How can a small helical protein hold on to a surface that mixes oily, aromatic and charged groups? Nonpolar side chains must fit closely enough to displace water, while any polar group that becomes buried needs a new partner. The site on PilM, a type IV pilus biogenesis protein from Pseudomonas, poses this problem across a surface formed mostly by helices and loops.

The target sequence is: MNFTWLLAFLALTGSASLFYLQDNAEQTQARADVSAIAYNLLTYRNALAEYAHANPTVTGAPADSVLPLPTWYRKLPNVSGYVNAGQSFTYYPTPPNGLVSKMVDLTQSQAIGTVVASTLQSPISGNMGVVVPQAIPNGSALAYQ

The starting design, a minibinder of 63 residues, is: SEEEEKLRKQLSIAEFRLSVMSAQIKELEREGGPEAERKIERIEAVYAELEKQVENIKQRLAQ

Modelled complex:
């Protein structure tokens, strides 16, 4: 069982059912939703990064059908990709609260953050000068690789 | 309309989780053994509860 499967199992099999009958069930559900989105986005990032690395002359948003995605993968709405010069940019334009934090928690990566003025703002390292394609809306959650 | 959009998001997330759990069960069935069987039982219980949630969401969207 690879690392990706373990993360999906842990994130998606949490104790949501125990909280279903409690007063804070919606808050527990919202955290579970954010975790699922983070995992979905990071799974897409892994496939997109592999594609971008193998296809350094491609620029733009490749079709999902050309990406090496797991057969069980179901892309959520708003999870989006862009590639340029062998680099990949996976983003979510209007992220729910906590998405960037969760993505950082799962990866401990400085290459994850929020798009501000077409640059990546990392919660770990701040602005490292990573220029983000203008096609990606400011305010997006972003994973660069 | 806002409630409908929220429900459609919840449905998409739930269906993704079901797909992941289905794939996990399939892989565990291939591995076999008593540890894999225990894991499958736990996943199947969560899967059944999530299927009920999906059905509830679909019924609410049909209204």
């Amino acid at each position: 069982m690879n690392f990706t499967w373990l993360l999906a199992f842990l994130a998606l099999t949490g104790s949501a059912s125990l909280f279903y009958l409690q007063d804070n069930a919606e808050q527990t559900q919202a955290r579970a939703d954010v975790s699922a989105i983070a995992y979905n986005l990071l799974t897409y990032r892994n496939a997109l990064a592999e594609y971008a690395h193998a296809n350094p002359t491609v620029t733009g948003a490749p079709a999902d059908s050309v990406l090496p995605l797991p057969t069980w993968y179901r892309k959520l709405p708003n999870v989006s990709g862009y590639v340029n010069a062998g680099q990949s940019f996976t983003y979510y334009p209007t992220p729910p609260n906590g998405l960037v934090s969760k993505m950082v928690d799962l990866t401990q990566s400085q290459a994850i953050g929020t798009v501000v003025a077409s640059t990546l703002q990392s919660p770990i390292s701040g602005n490292m000068g990573v220029v983000v394609p203008q096609a990606i809306p400011n305010g997006s959650a972003l994973a660069y690789q | 309309s806002e409630e409908e959009e929220k429900l459609r998001k919840q449905l998409s997330i739930a269906e993704f989780r079901l797909s992941v759990m289905s794939a996990q069960i399939k892989e565990l069935e291939r591995e076999g053994g008593p540890e894999a069987e225990r894991k499958i039982e736990r996943i199947e219980a969560v899967y059944a509860e999530l299927e009920k949630q999906v059905e509830n969401i679909k019924q609410r969207l049909a209204q």

All structures and changes in binding here come from computation, not from measurement.

At the start, the binder uses its first helix. Its Ser12 rests on target Pro77, and its Ile13 meets target Asp33, Ile37 and Leu76. Binder Phe16 sits among target Tyr39, Asn40, Trp72, Tyr73 and Arg74. Binder Ser19 lies against target Arg74 and hydrogen-bonds to the backbone of Trp72, a residue that binder Val20 and Ala23 also contact. Each round alters the baseline, meaning the best design so far, and is compared with it.

Round 1. What does Ser12→Leu + Arg17→Trp + Gln24→Val do in the binder's first helix?

Prediction: Computed binding goes down sharply. In the baseline, Ser12 rests on target Pro77, Arg17 grazes target Thr13, and Gln24 has no regular partner. The variant cannot be placed reliably, so its contacts are unknown. The bulkier leucine or tryptophan may crowd the interface, but no single substitution can be blamed.

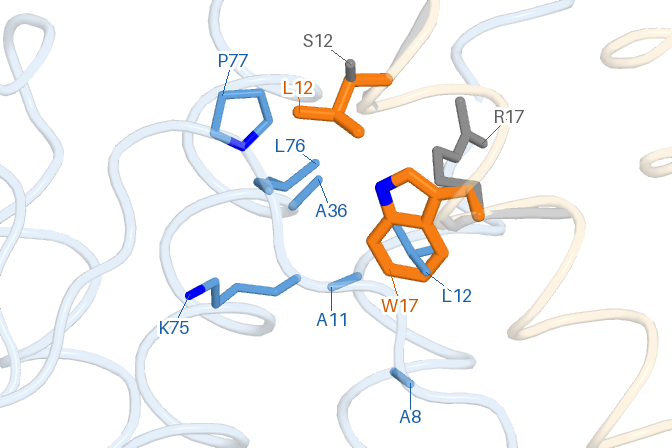
Arg17→Trp and Ser12→Leu are laid onto the earlier pose, with old side chains in gray, new ones in orange and target residues, including Leu12, Ala36 and Pro77, in blue. Only one of the repeated predictions is pictured each time, with dashes for its possible hydrogen bonds; the text follows the consensus of the predictions, so the two can differ.

Round 2. How does the binder fare with Ala23→Ser + Gln24→Asn?

Prediction: It ranks far worse. Ala23 had set its methyl group against target Trp72, while Gln24 made no lasting contact, and the variant has no dependable pose. A hydroxyl prefers water or a hydrogen-bonding partner and may suit the aromatic surface poorly, although its effect cannot be separated from that of Asn24.

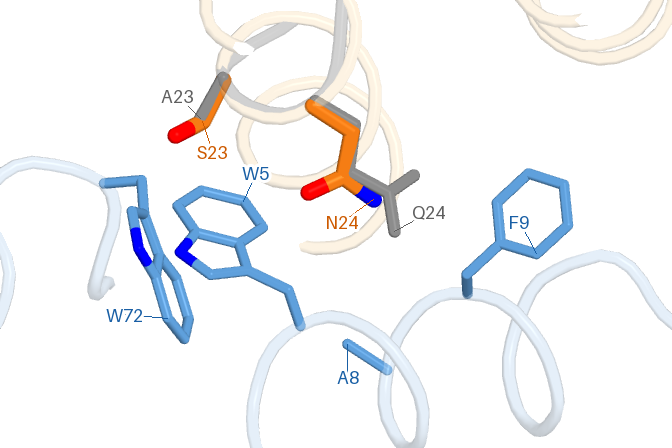
Ala23→Ser and Gln24→Asn are laid onto the earlier pose near target Trp5, Ala8, Phe9 and Trp72.

Round 3. What follows from Ser12→Ala alone?

Prediction: Computed binding goes up, and the substitution enters the baseline. Both side chains lie against target Pro77. The proline ring offers a hydroxyl no hydrogen bond, so a plain methyl is probably the better match, removing polarity without adding bulk.

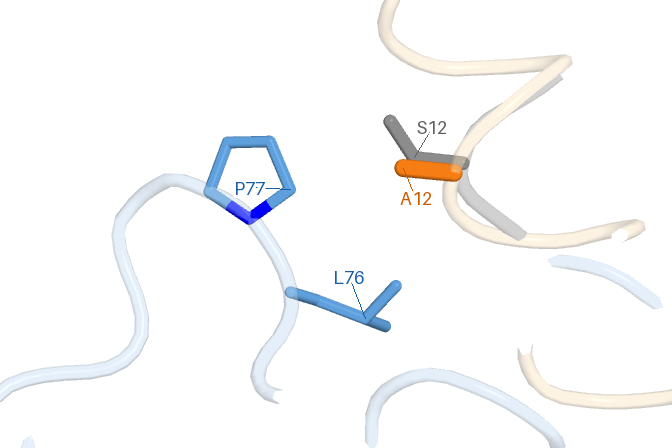
Ser12→Ala is shown beside target Leu76 and Pro77.

Round 4. What is the effect of Gln10→Arg, earlier in the same helix?

Prediction: The ranking is about the same, and the baseline stays. Gln10 has no consistent contact, and the arginine only brushes target Gln29 and Asp33. Opposite charges come near each other, but no salt bridge forms in this model.

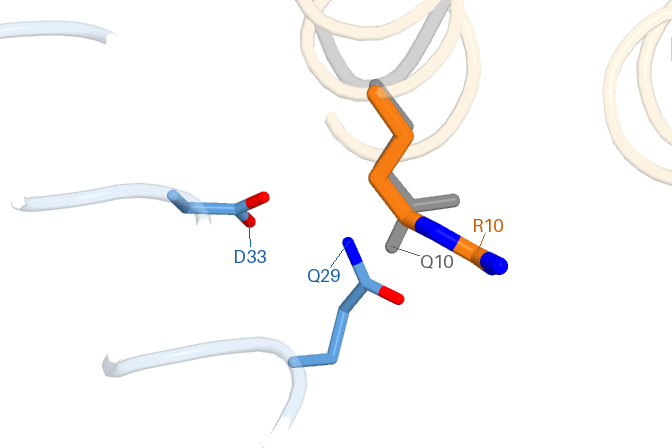
Gln10→Arg is shown with target Gln29 and Asp33.

Round 5. What happens when Glu41→Lys reverses a charge on the binder's second helix?

Prediction: Computed binding hardly changes, so Glu41 remains. Neither side chain engages the target. The binder shifts, and its Phe16 and Val20 pick up contacts with target Tyr39 that the current baseline lacks, without any evident net benefit.

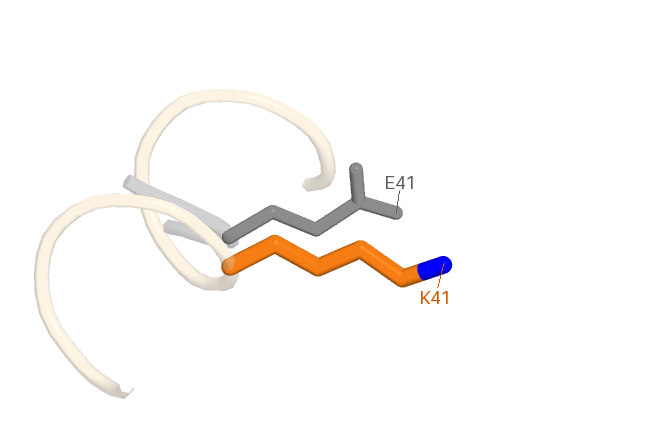
Glu41→Lys is shown with no target residue near enough to draw.

Round 6. How does Met21→Leu, in the first helix, compare with the baseline?

Prediction: It ranks roughly level and is not kept. The methionine has no steady partner, whereas the leucine settles against target Ala11. An alanine offers little surface to bury, which may be why the new contact counts for so little.

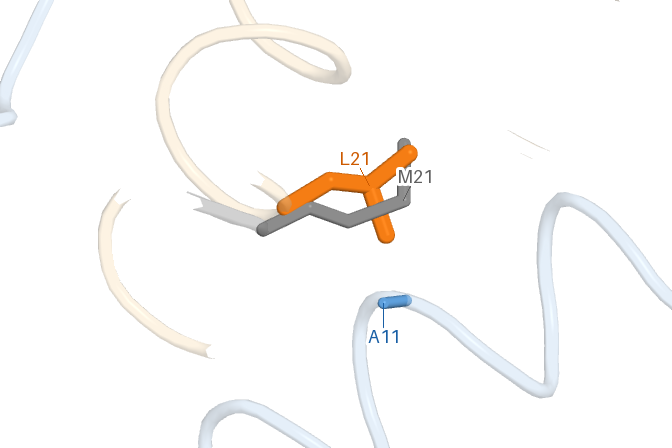
Met21→Leu is shown next to target Ala11.

Round 7. What comes of Arg17→Leu + Met21→Leu + Glu31→Gln, all in the first helix?

Prediction: There is a large predicted loss, and the set is dropped. In this baseline Arg17 lies against target Ala36, which Leu17 only skims as the pose moves. Binder positions 21 and 31 have no stable contact before or after. One loosened contact does not readily explain so large a fall.

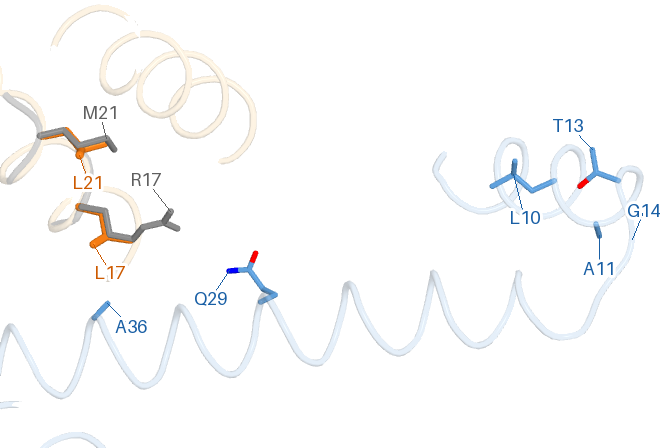
Arg17→Leu and Met21→Leu are shown with target residues including Ala11, Thr13 and Ala36.

Round 8. What comes of Gln10→Arg + Ala14→Leu + Arg17→Leu?

Prediction: The combination is predicted to improve binding, and all three substitutions are carried forward. The pose shifts, and where Gln10 had no partner, Arg10 lies along target Gln29 and forms a salt bridge with Asp33. Leu14, like the alanine before it, makes no steady contact, and Leu17 again has a lighter touch on target Ala36 than the arginine had.

The salt bridge is a plausible contributor, yet Arg10 alone was neutral in round 4. The leucines may favor a pose in which the charges can pair. Leu17 is evidently acceptable in this company, so it cannot by itself account for round 7.

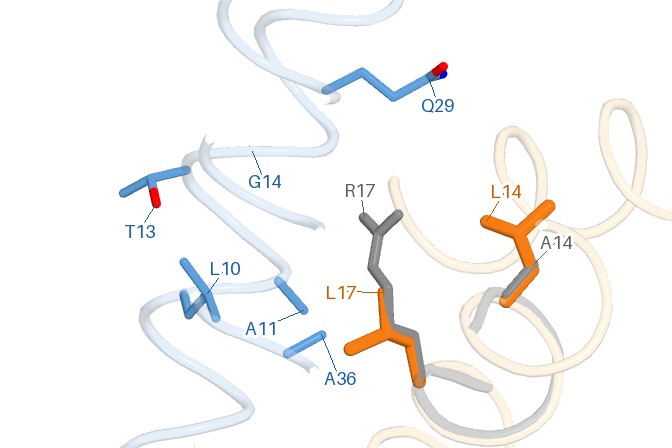
Ala14→Leu and Arg17→Leu are shown with target residues including Thr13, Gln29 and Ala36.

Round 9. How does the binder respond to Ala23→Leu + Gln24→Met + Gln53→Leu?

Prediction: It ranks much worse, leaving the baseline in place. Beforehand, Ala23 contacts target Trp72, Gln24 contacts target Trp5, and Gln53 on the second helix grazes target Leu18 and Gln29. Afterward no trustworthy pose emerges. Together with round 2, this suggests that the space beside Trp72 suits a small nonpolar group, though neither round changes position 23 alone.

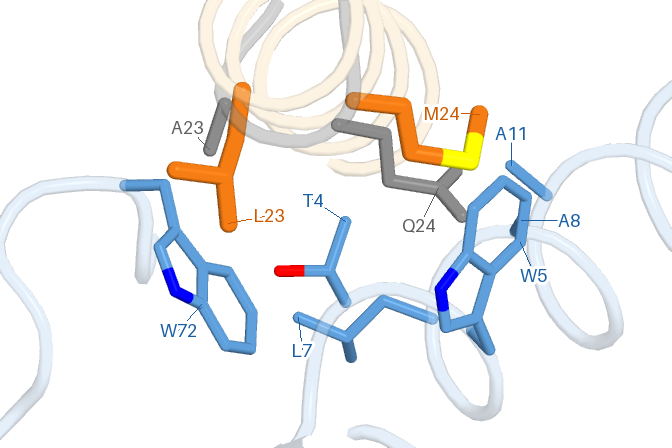
Ala23→Leu and Gln24→Met are shown with target residues including Trp5, Ala8 and Trp72.

Round 10. What does Glu31→Leu do near the end of the first helix?

Prediction: Computed binding stays about where it was, and the leucine is not adopted. Neither residue holds a contact with the target. A shift in pose lets binder Gln24 hydrogen-bond to the backbone of target Phe9, but such a bond may merely replace one made with water.

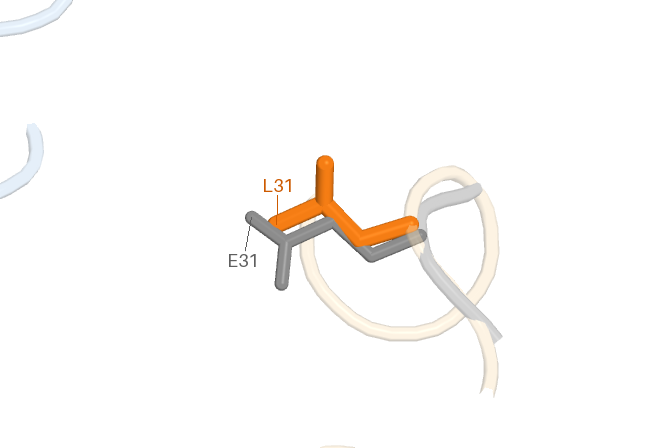
Glu31→Leu is shown with the old binder laid onto the new pose and no target residue in range.

Round 11. What is expected of Arg42→Lys on the second helix?

Prediction: The substitution is expected to make little difference, and Arg42 stays. The charge is conserved, and only a glancing contact with target Leu12 disappears. The binder moves so that its Leu17 and Leu50 meet target Tyr20, again without a net predicted gain.

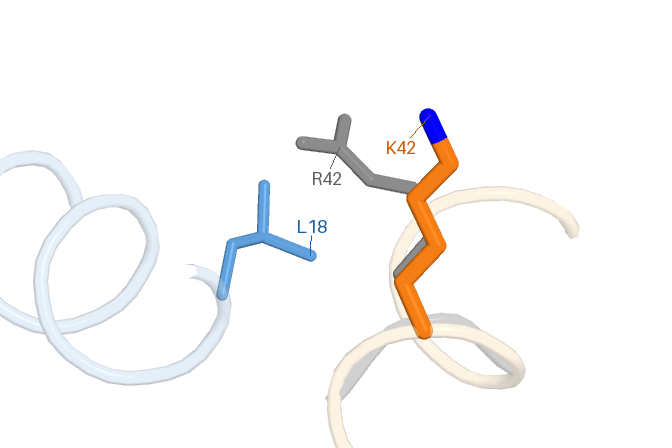
Arg42→Lys is shown near target Leu18, with the old binder laid onto the new pose.

Round 12. What happens when Arg10→Gln restores the starting residue?

Prediction: The reversal is expected to hurt, so Arg10 is retained. Glutamine loses the salt bridge with target Asp33 and only just reaches Gln29, against which the arginine had rested. Because Leu14 and Leu17 are unchanged, this isolates a contribution from Arg10 in this setting, probably through its charge and reach.

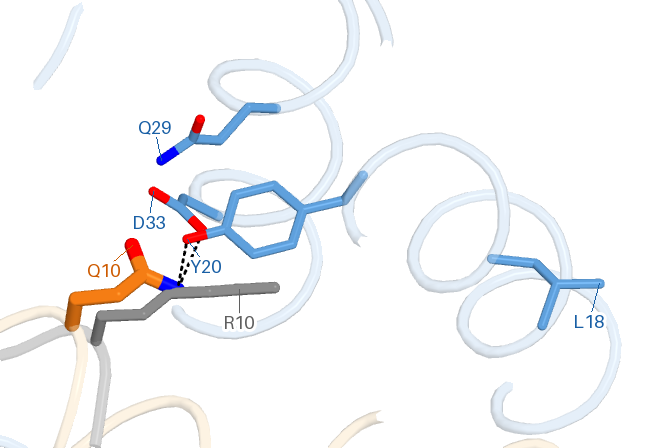
Arg10→Gln is shown with target Leu18, Tyr20, Gln29 and Asp33.

Round 13. Where does Lys9→Leu + Glu49→Arg, with one substitution on each helix, rank?

Prediction: It ranks better and becomes the baseline. Lys9 had only brushed target Asn78, whereas Leu9 sits against Pro77, adding nonpolar cover to the ring that binder Ala12 already touches. Glu49 had rested on target Phe19, and Arg49 rests on Leu21 instead.

The pose also shifts: binder Arg10 gains a hydrogen bond to target Gln29, and binder Ile13 and Leu14 close onto target Tyr20. Better burial of nonpolar surface is a reasonable explanation, but the credit cannot be divided between the substitutions.

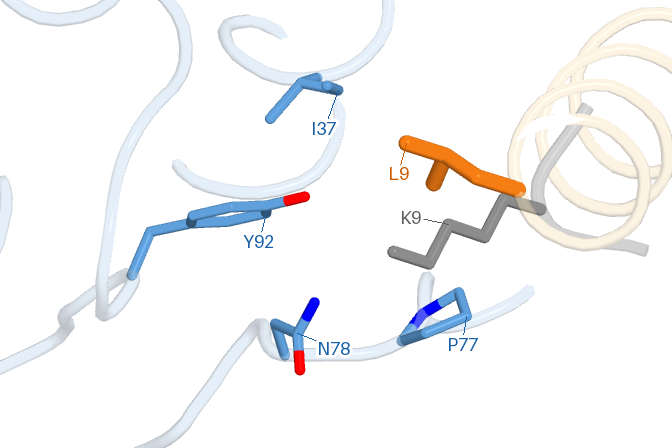
Lys9→Leu is shown with target Ile37, Pro77, Asn78 and Tyr92.

Round 14. What is the effect of Arg49→Met?

Prediction: There is no appreciable predicted change, and Arg49 stays. Contact with target Leu21 gives way to a faint one with Ser15. As the binder moves, its Phe16 gains target Tyr39, while its Arg10 loses the hydrogen bond to Gln29 and its Ile13 and Leu14 leave Tyr20. Neither Arg49 nor those lost contacts seem essential, which points tentatively to Leu9 in the previous round.

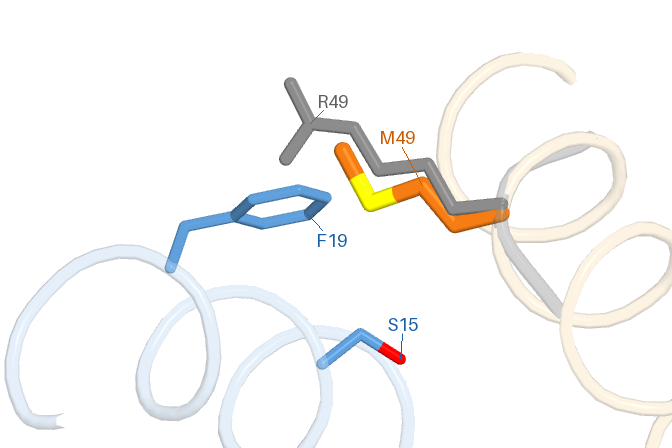
Arg49→Met is shown near target Ser15 and Phe19, with the old binder laid onto the new pose.

Round 15. How does Ala45→Lys fare on the second helix?

Prediction: It ranks about even with the baseline and is left out. Neither side chain has a persistent target contact, so the added length and charge are probably accommodated in water.

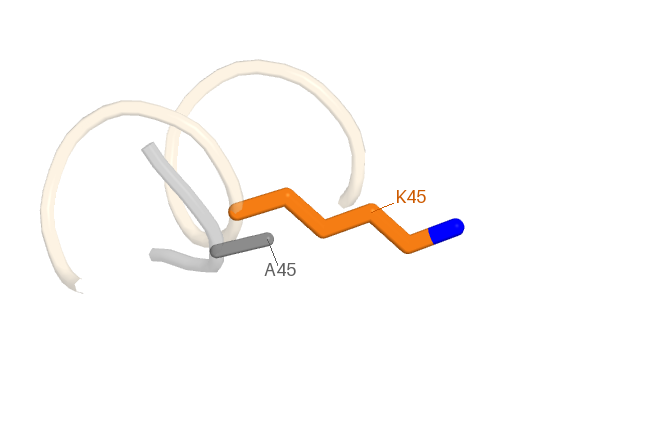
Ala45→Lys is shown with no target residue close enough to appear.

Round 16. What follows from Arg10→Met?

Prediction: The substitution is predicted to impair binding severely, and the baseline stands. Arg10 lies against target Tyr20, forms salt bridges with Glu26 and Asp33, and hydrogen-bonds to Gln29. With methionine, the binder has no reliable placement. Methionine is long and flexible but lacks the charged, hydrogen-donating tip, so length alone appears insufficient here.

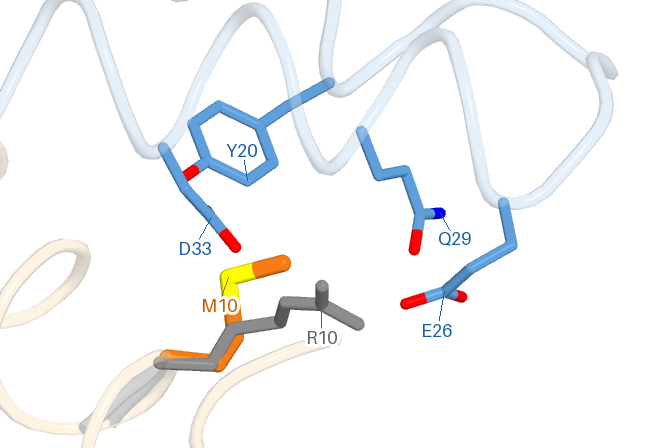
Arg10→Met is laid onto the earlier pose among target Tyr20, Glu26, Gln29 and Asp33.

The best design overall is the one from round 13, carrying Lys9→Leu + Gln10→Arg + Ser12→Ala + Ala14→Leu + Arg17→Leu + Glu49→Arg. It ranks far better than the start, and its interface is predicted with confidence.

Its sequence is: SEEEEKLRLRLAILEFLLSVMSAQIKELEREGGPEAERKIERIEAVYARLEKQVENIKQRLAQ

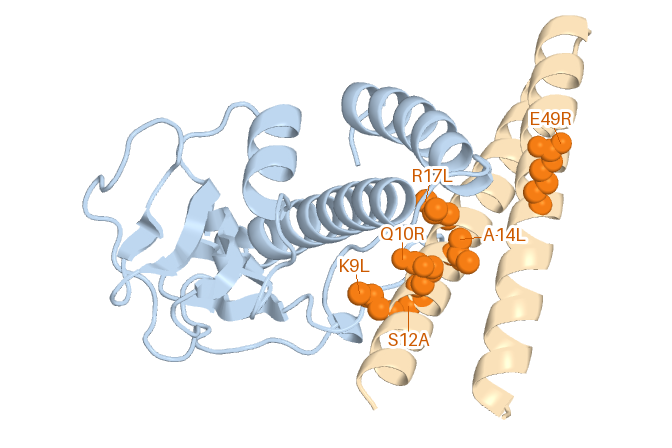
The whole final complex is shown with the target in pale blue, the binder in pale orange and the side chains that differ from the start as orange spheres.

The predictions favor a binder whose first helix carries most of the interface, combining a largely nonpolar face with arginine at position 10, posed to reach target Asp33 and Glu26. Against target Pro77 they favor alanine at binder position 12 and, less certainly, leucine at 9. Binder Ile13, Phe16, Ser19 and Val20 supply aliphatic and aromatic packing and a hydrogen bond to the backbone of target Trp72; they were never varied, so their importance is inferred from contacts alone. Binder Leu14, Leu17 and Leu50 cover target Tyr20, and a small alanine at position 23 appears to suit Trp72.

The predictions argue against removing the arginine once it is paired or placing a hydroxyl against target Pro77. With less certainty, they also disfavor bulk at binder position 12 and a polar or larger residue at 23. Single substitutions at binder positions 31, 41, 42 and 45, which scarcely meet the target, offer no predicted gain.